# Editing a minibinder against a DUF1697 protein

A phenylalanine sits on a helix of our target with a proline right beside it, forming a greasy patch in a site otherwise rich in glycine, asparagine and threonine. The target is a DUF1697 domain-containing protein from Pseudomonadota, and the sequence here may be just one of its domains. The binder is a 77-residue miniprotein. All the structures and effects described below come from computation, and none is measured.

Target: MATWIVLFRGVGGATLLPVKPLAAALTEAGFDSVRTYINTGNVVLKSSGTSEKIIKRIAPIVLEQFDFAKEILIASAAEWNRLVAENPFPDAVTTPTKLHAYLMKQRPDDKAIEALRAKADGPDEFEIRGRVLYYHTPQGISNARLFPKIERTLGVAATARNWNSVLKLQALAAAS

Starting binder: MKYYVYYPAEYNFVLIYDENGKSLQEIEVFTEQALNSKEDIVEAIKDKDPKMAEKLKVSDDFELLDFEEYVEKIIDR

Here is the predicted structure of the unmutated complex.
Amino acid sequence: MATWIVLFRGVGGATLLPVKPLAAALTEAGFDSVRTYINTGNVVLKSSGTSEKIIKRIAPIVLEQFDFAKEILIASAAEWNRLVAENPFPDAVTTPTKLHAYLMKQRPDDKAIEALRAKADGPDEFEIRGRVLYYHTPQGISNARLFPKIERTLGVAATARNWNSVLKLQALAAAS
Amino acid sequence: MKYYVYYPAEYNFVLIYDENGKSLQEIEVFTEQALNSKEDIVEAIKDKDPKMAEKLKVSDDFELLDFEEYVEKIIDR
Repeated sequence: MATWIVLFRGVGGATLLPVKPLAAALTEAGFDSVRTYINTGNVVLKSSGTSEKIIKRIAPIVLEQFDFAKEILIASAAEWNRLVAENPFPDAVTTPTKLHAYLMKQRPDDKAIEALRAKADGPDEFEIRGRVLYYHTPQGISNARLFPKIERTLGVAATARNWNSVLKLQALAAAS
Repeated sequence: MKYYVYYPAEYNFVLIYDENGKSLQEIEVFTEQALNSKEDIVEAIKDKDPKMAEKLKVSDDFELLDFEEYVEKIIDR
């Protein structure tokens, strides 16, 4: 039985995923040690089975109970530990709101990555390790012109968390 | 003064721009509540940036953007 970090893409505005009812629904469905972190669609839980089977169990629950039909991204605690360890921007961790990790559904093809690099300008930088994109924005996300273009240019479903959230999710997964 | 506000909730930020699309502030928020109104935004940021919270609170011209509006009015303007 492994610990999993489950990220719901695009929570906010018209898309609501209330954290207490979500945790209750997943617990009732038989997932163990369900914890949530703030309202941005972050769940840590224990389950046997593959990531694919876990998503297959979660998706109909959140669709039926919360009308949530957007992408669900998932990583094991071991994958999340590697994500933290493989951060190519170690100096950026002291400004953690300026460093984001995108968990992608799969690694984009090389042509899509090249298209994204062609759009990158200024001081912002990104690097890809496996199916994780690290995005460092020294002038903040509000000044990052690439920010809204990442997913559509890469052509893969992805969701991002700033480094504070990345580390908090790592800690929650370790505490289970 | 016109304020454009974008709240990409999964990113834990409130992003605030002037009428010309210039970044005024970005504020990390940690909330379990949905933010769907000016009042929600003001409450969410007031401890981190009370000066900006007051400016938004008294503003007559405030627009909370969805993703497509954010791209249209801020990124691709």

That patch is the target's F147 and P148, and the binder's third helix initially lies against it. The binder loop holding E10, Y11 and N12 meets the target stretch from T159 to S165. The binder's second and third strands face target T97 and G140 to S142, while its loop from F30 to Q33 reaches target V19 and Y37 to N39. Each design edits the incumbent, the best binder so far, and is compared with it.

Design 1 makes two edits, L15M and S23K, and computed binding drops sharply. On the binder's second strand, L15 rests against target I141 and S142, whereas methionine keeps only S142. In the nearby loop, lysine retains the serine's hydrogen bond to target S142 and adds one to N143, but binder Y17 loses its bond to the S142 backbone. This corner may be disturbed, though the blame cannot be assigned to either edit.

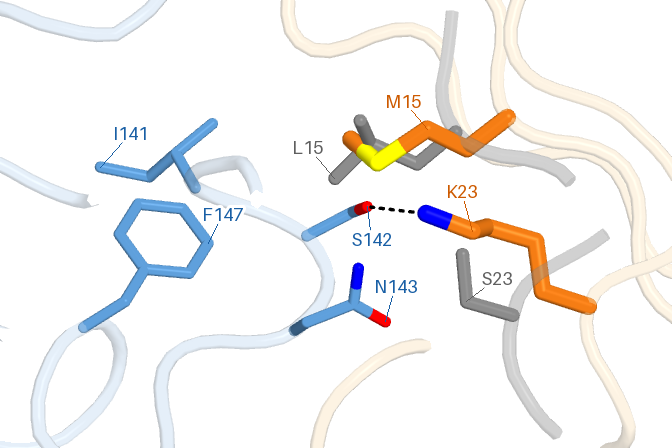
L15M and S23K near I141, S142, N143 and F147, with old side chains in gray, new ones in orange and target residues in blue. Each close-up shows one of several predicted models, with close polar atoms joined by dashes; a bond that most other predictions lack is treated as absent in the text.

Design 2 pairs E10N with E26R. The modelled interaction gets much weaker, and the binder has no reliable placement. In the incumbent, E10 hydrogen-bonds to target T159 and the G10 backbone. E26, on the third strand, bonds to the backbone of target I141 and S142 and to the S142 side chain. Arginine's side chain cannot accept hydrogen bonds as a carboxylate does, and asparagine is shorter and uncharged, so either edit could plausibly remove an anchor.

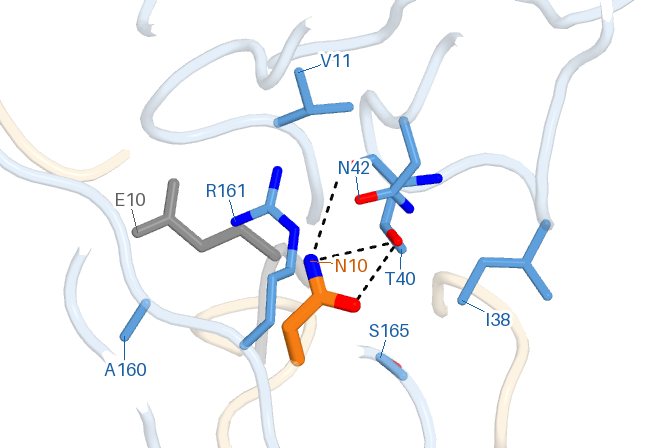
E10N, with target residues including V11, T40, A160 and R161.

Design 3 combines A9H and I75Y, and computed binding goes down. Binder A9 only grazes the target, while histidine packs against V11, G12, N39 and T40 and hydrogen-bonds to the first three. On the third helix, tyrosine keeps the isoleucine's contact with target P148 and adds bonds to K149 and the R145 backbone. Both positions look busier, so their contacts do not explain the decline.

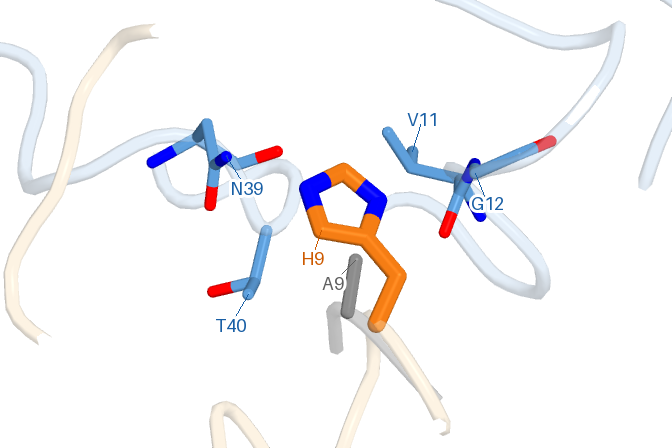
A9H beside target V11, G12, N39 and T40.

Design 4 has the single edit E28D, which weakens the modelled interaction. From the third strand, E28 lies against target T97 and hydrogen-bonds to N162 and N164. Aspartate keeps the T97 contact but loses both bonds. The charge is unchanged, so the likely problem is reach: with one less methylene, the carboxylate falls short of the asparagines.

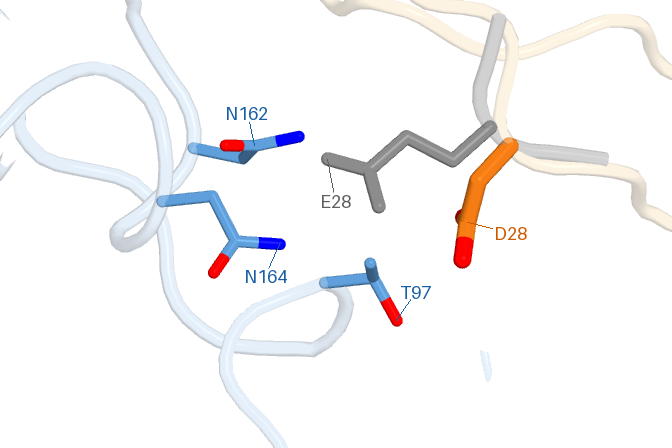
E28D with target T97, N162 and N164.

Design 5 brings F30W and V71A, and computed binding falls a long way. Tryptophan keeps the phenylalanine's contacts with target Y37 and I38 and extends to N164. On the third helix, V71 leans on target P148, but alanine makes no lasting contact. The lost packing could be costly, or the larger ring could fit poorly, and this pair cannot tell us which.

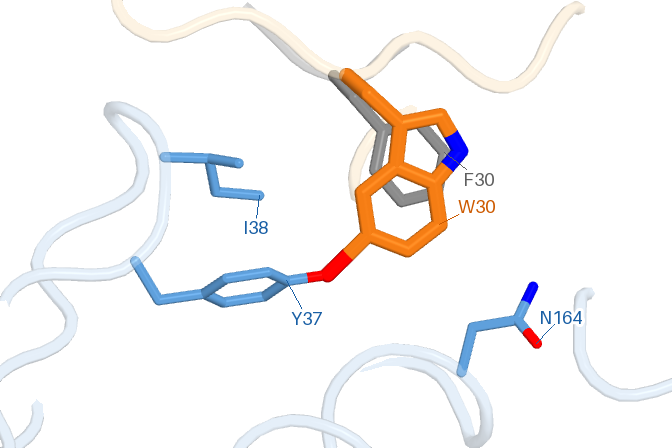
F30W next to target Y37, I38 and N164.

Design 6, with A9K and L15A, leaves computed binding about where it was. Lysine settles against target G12, which alanine only brushes. At position 15, alanine gives up I141 and hardly reaches S142. The leucine's packing therefore seems dispensable, unless the lysine makes up for it. The starting binder remains the incumbent.

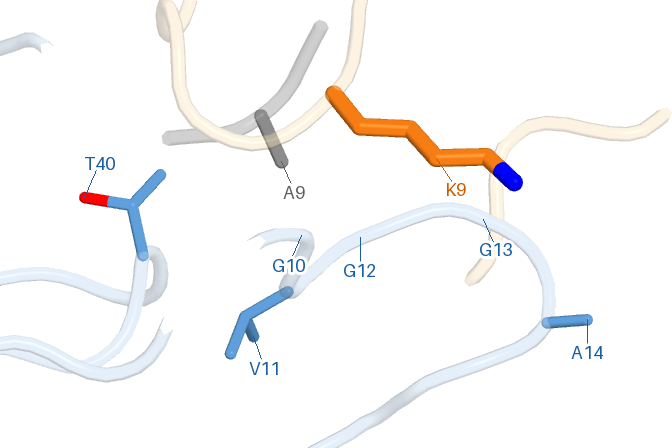
A9K beside the target's G10 to A14 stretch and T40.

Design 7 introduces Y11L and T31S, and the modelled interaction holds steady. Y11 packs against target Y102, F147 and A160. Leucine keeps the last two, trades Y102 for H100 and I141, and forms a backbone hydrogen bond to N162. This largely nonpolar pocket apparently does not require an aromatic ring. Position 31 bonds to target N39 backbone to backbone, which serine does just as threonine does.

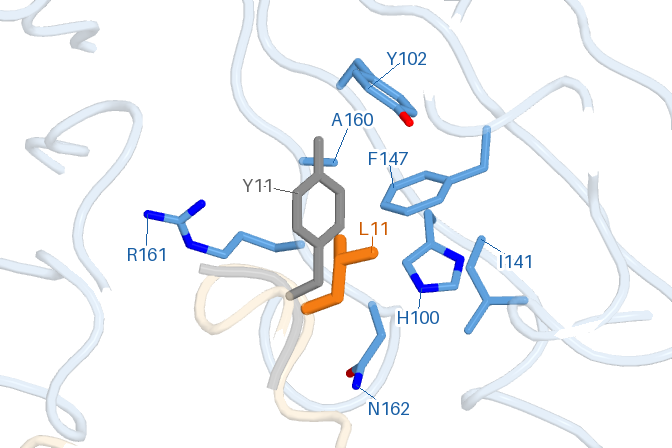
Y11L among target H100, Y102, I141, F147, A160 and N162.

Design 8 carries E28Q and E32K, and down goes computed binding. Glutamine has the length of glutamate, yet it only skims target T97, N162 and N164, losing both hydrogen bonds. Together with design 4, this suggests that position 28 benefits from charge as well as length. However, the loop edit may also contribute: E32 packs against target V19 and I38, while lysine leaves both and just brushes N39.

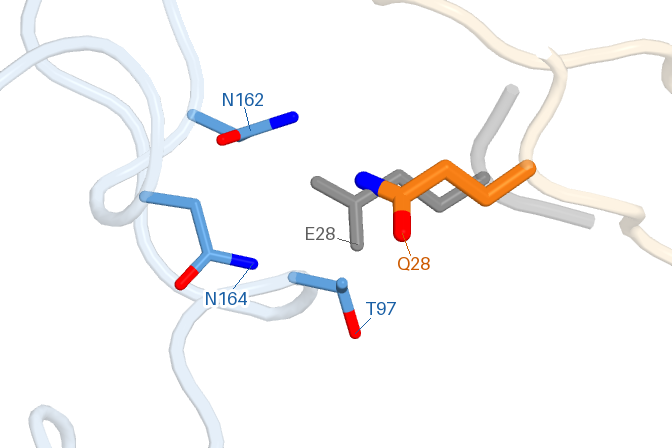
E28Q facing target T97, N162 and N164.

Design 9 tests L15F alone, with no real change in the modelled interaction. Phenylalanine preserves the leucine's contacts with target I141 and S142 and adds F147. Elsewhere, some packing is gained and some hydrogen bonds are lost. The position seems to have room for a nonpolar ring without profiting from it.

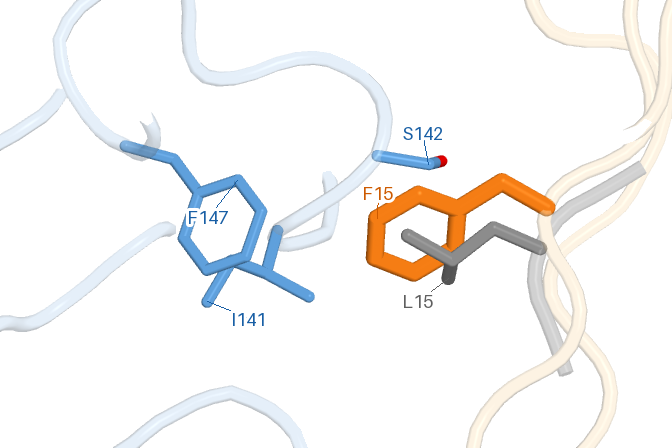
L15F with target I141, S142 and F147.

Design 10 joins E28Q to Y70D, and the modelled interaction becomes far weaker. Glutamine again fails to bond to target N162 and N164. On the third helix, Y70 packs against target F147, whereas aspartate has no stable contact, and binder F67 also comes away from P148. A short, charged side chain is a poor match for this greasy patch and may add to the cost of E28Q, but Y70D is not tested alone.

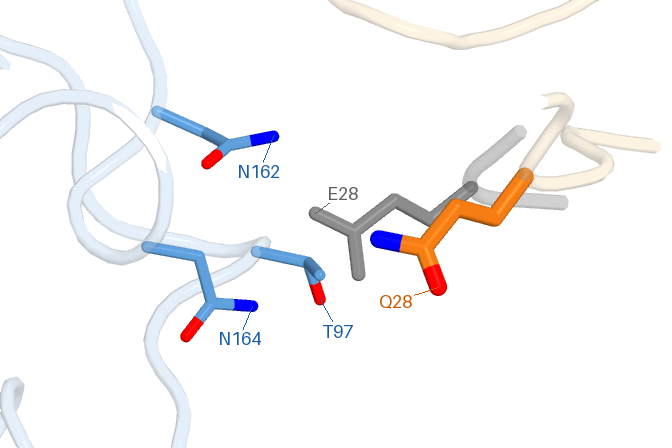
E28Q shown with target T97, N162 and N164.

Design 11 makes just one edit, E10L, and computed binding goes down steeply. The glutamate sits close to target E151, a like charge, so removing it might seem helpful. But leucine cannot replace its hydrogen bonds to T159 and the G10 backbone, and makes only glancing contact with the surrounding residues. Those bonds are probably worth more than any repulsion costs.

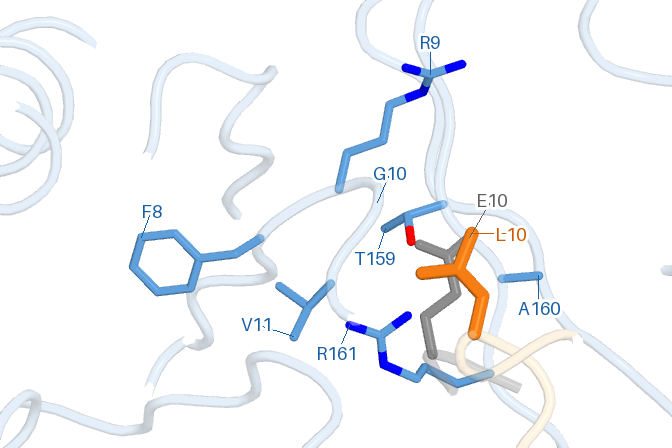
E10L near target G10, V11, T159, A160 and R161.

Design 12 shortens two loop residues with E32D and Q33N, and the modelled interaction gets stronger. E32 packs against target V19 and I38, and Q33 makes a backbone hydrogen bond to N39. In this model, both replacements merely graze L16, with D32 also brushing N39. Meanwhile, binder Y7 gains packing on target G13, and binder A9 and E10 on target G10. The binder may have shifted a little, but the contacts offer no clear explanation. Both edits carry forward in the new incumbent.

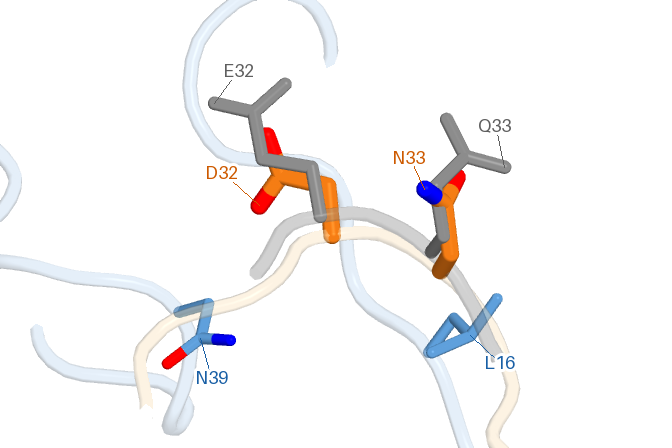
E32D and Q33N near target L16 and N39, with the old binder laid onto the new pose.

Design 13 replaces two rings through F13L and F30I, and computed binding goes up. On the second strand, the incumbent's F13 packs only against target T97, while leucine reaches both T97 and I141. In the loop, F30 rests on target I38, and isoleucine only lightly touches Y37 and I38. Binder Y6 also picks up target F147, and Y7 regains a hydrogen bond to N39. Smaller nonpolar side chains may let the binder seat better, though neither edit can claim the gain alone. This design becomes the incumbent.

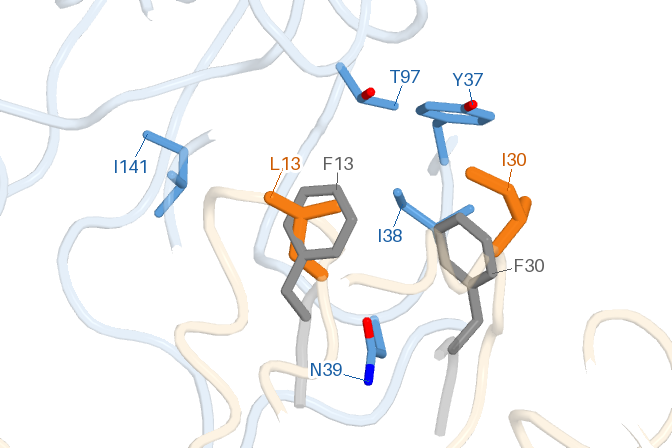
F13L and F30I with target Y37, I38, N39, T97 and I141.

Design 14 applies A9W and L15I, and computed binding is essentially level. Tryptophan spreads across target V11, G12, L16 and N39, far beyond the alanine's light touch. Isoleucine keeps target I141 and S142 but loses F147, which L15 reaches in this incumbent. As with histidine and lysine, extra contact at position 9 comes without an overall predicted gain.

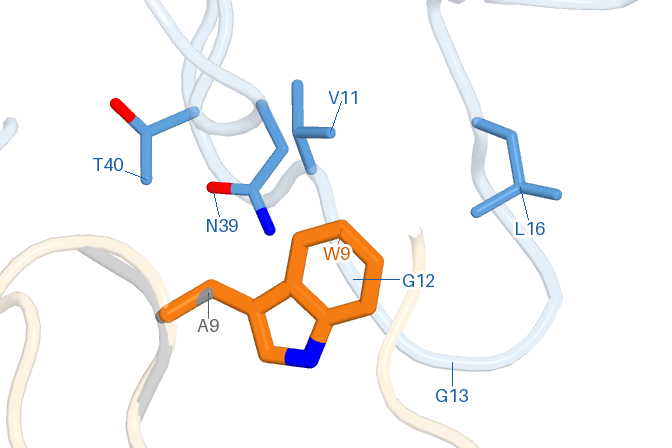
A9W beside target V11, G12, L16 and N39.

Design 15 restores two starting residues with D32E and N33Q, and the modelled interaction is about the same. In the current incumbent, D32 packs against target V19 and N33 makes a backbone bond to N39, and the longer residues do likewise. The advantage seen in design 12 may therefore depend on the rest of the binder. D32 and N33 stay.

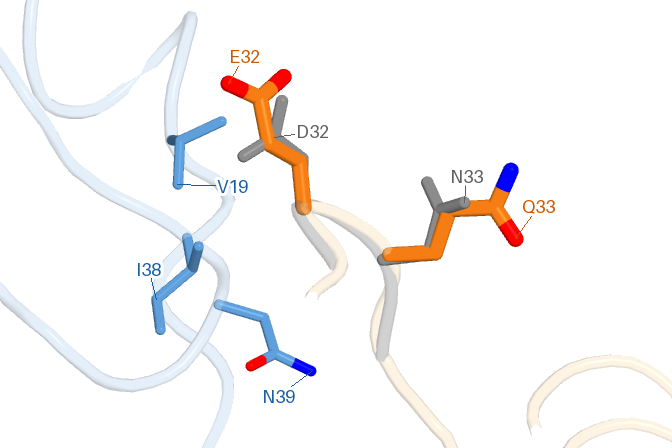
D32E and N33Q near target V19, I38 and N39.

Design 16 puts L15H together with N33T, bringing a large fall in computed binding. Histidine keeps target I141 and S142 but loses F147, and threonine preserves the backbone bond to N39. Losing F147 is an unlikely explanation, since isoleucine loses it too in design 14. Perhaps a polar ring sits badly beside I141, or threonine strains its loop. Elsewhere, binder L13 leaves target I141, E10 loses a bond to the A160 backbone, and N12 loses one to S165.

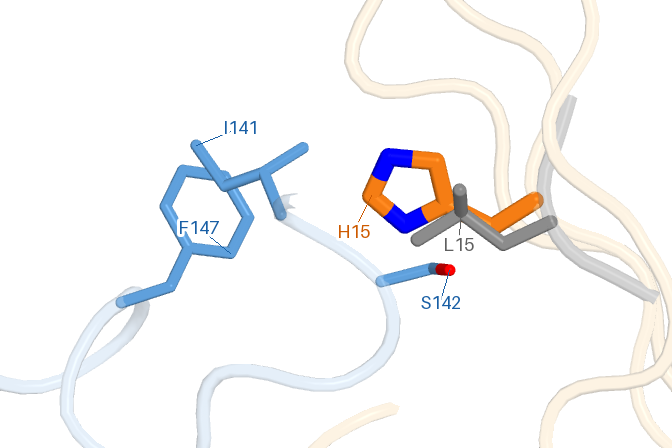
L15H with target I141, S142 and F147.

Design 17 consists of A9M and E26K, and the modelled interaction weakens greatly, leaving no dependable binding position. A9 has little contact to lose, and designs with lysine or tryptophan there hold their ground. Suspicion falls on E26K, because lysine cannot accept the glutamate's hydrogen bonds from target I141 and S142. Design 2 collapses similarly with arginine here, although both designs carry a second edit.

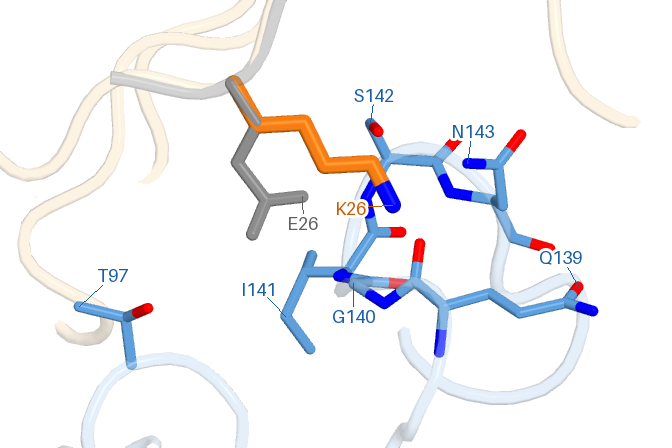
E26K near target G140, I141, S142 and N143, with the variant laid onto the earlier design's pose.

Design 18 makes the lone edit Y11I, which strengthens the modelled interaction. In the incumbent, Y11 packs against target H100, Y102, I141, F147 and A160 and hydrogen-bonds to Y102. Isoleucine gives up Y102, keeps the others, and adds R161 and a backbone bond to N162. Binder E28 also recovers its bond to N162, while Y6 and Y70 leave F147. The compact side chain may fit the pocket better. Leucine makes similar contacts in design 7 without a gain, so isoleucine's branching or the other sequence differences may matter. The edit is kept.

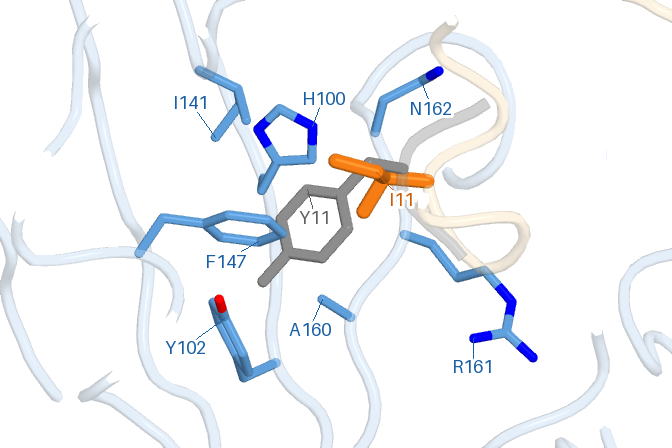
Y11I among target H100, Y102, I141, F147, A160, R161 and N162.

Design 18 is the best overall, carrying Y11I, F13L, F30I, E32D and Q33N. Its computed binding is far stronger than the starting binder's, and its interface is predicted with confidence.

Final binder: MKYYVYYPAEINLVLIYDENGKSLQEIEVITDNALNSKEDIVEAIKDKDPKMAEKLKVSDDFELLDFEEYVEKIIDR

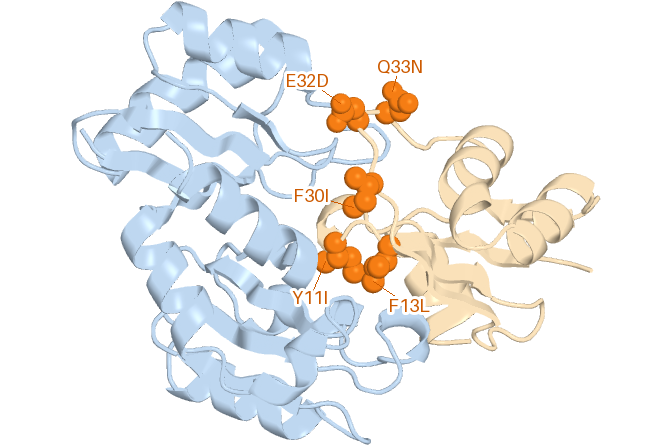
The whole final complex, with the target in pale blue, the binder in pale orange and side chains that differ from the start as orange spheres.

So what does this target want? The predictions favor three binder glutamates as polar anchors: E10 at target T159 and the G10 backbone, E26 at I141 and S142, and E28 at N162 and N164. Single edits support the first and third, while the case for E26 rests on paired edits. Between these anchors, they favor isoleucine at binder position 11, in the pocket lined by target H100, I141, F147 and A160. Leucine at 13 and isoleucine at 30 are favored as a pair, and the best design keeps bulky, largely nonpolar residues on its third helix against target P148.

Binder positions 9 and 15 appear more forgiving, as does the choice between D32 with N33 and E32 with Q33. The predictions argue against making E10 nonpolar, putting a positive charge at 26, or shortening or neutralizing E28. More tentatively, they discourage histidine at 15 and stripping the helix of its packing at 70 or 71. Larger side chains that simply add contacts bring no predicted gain in these designs.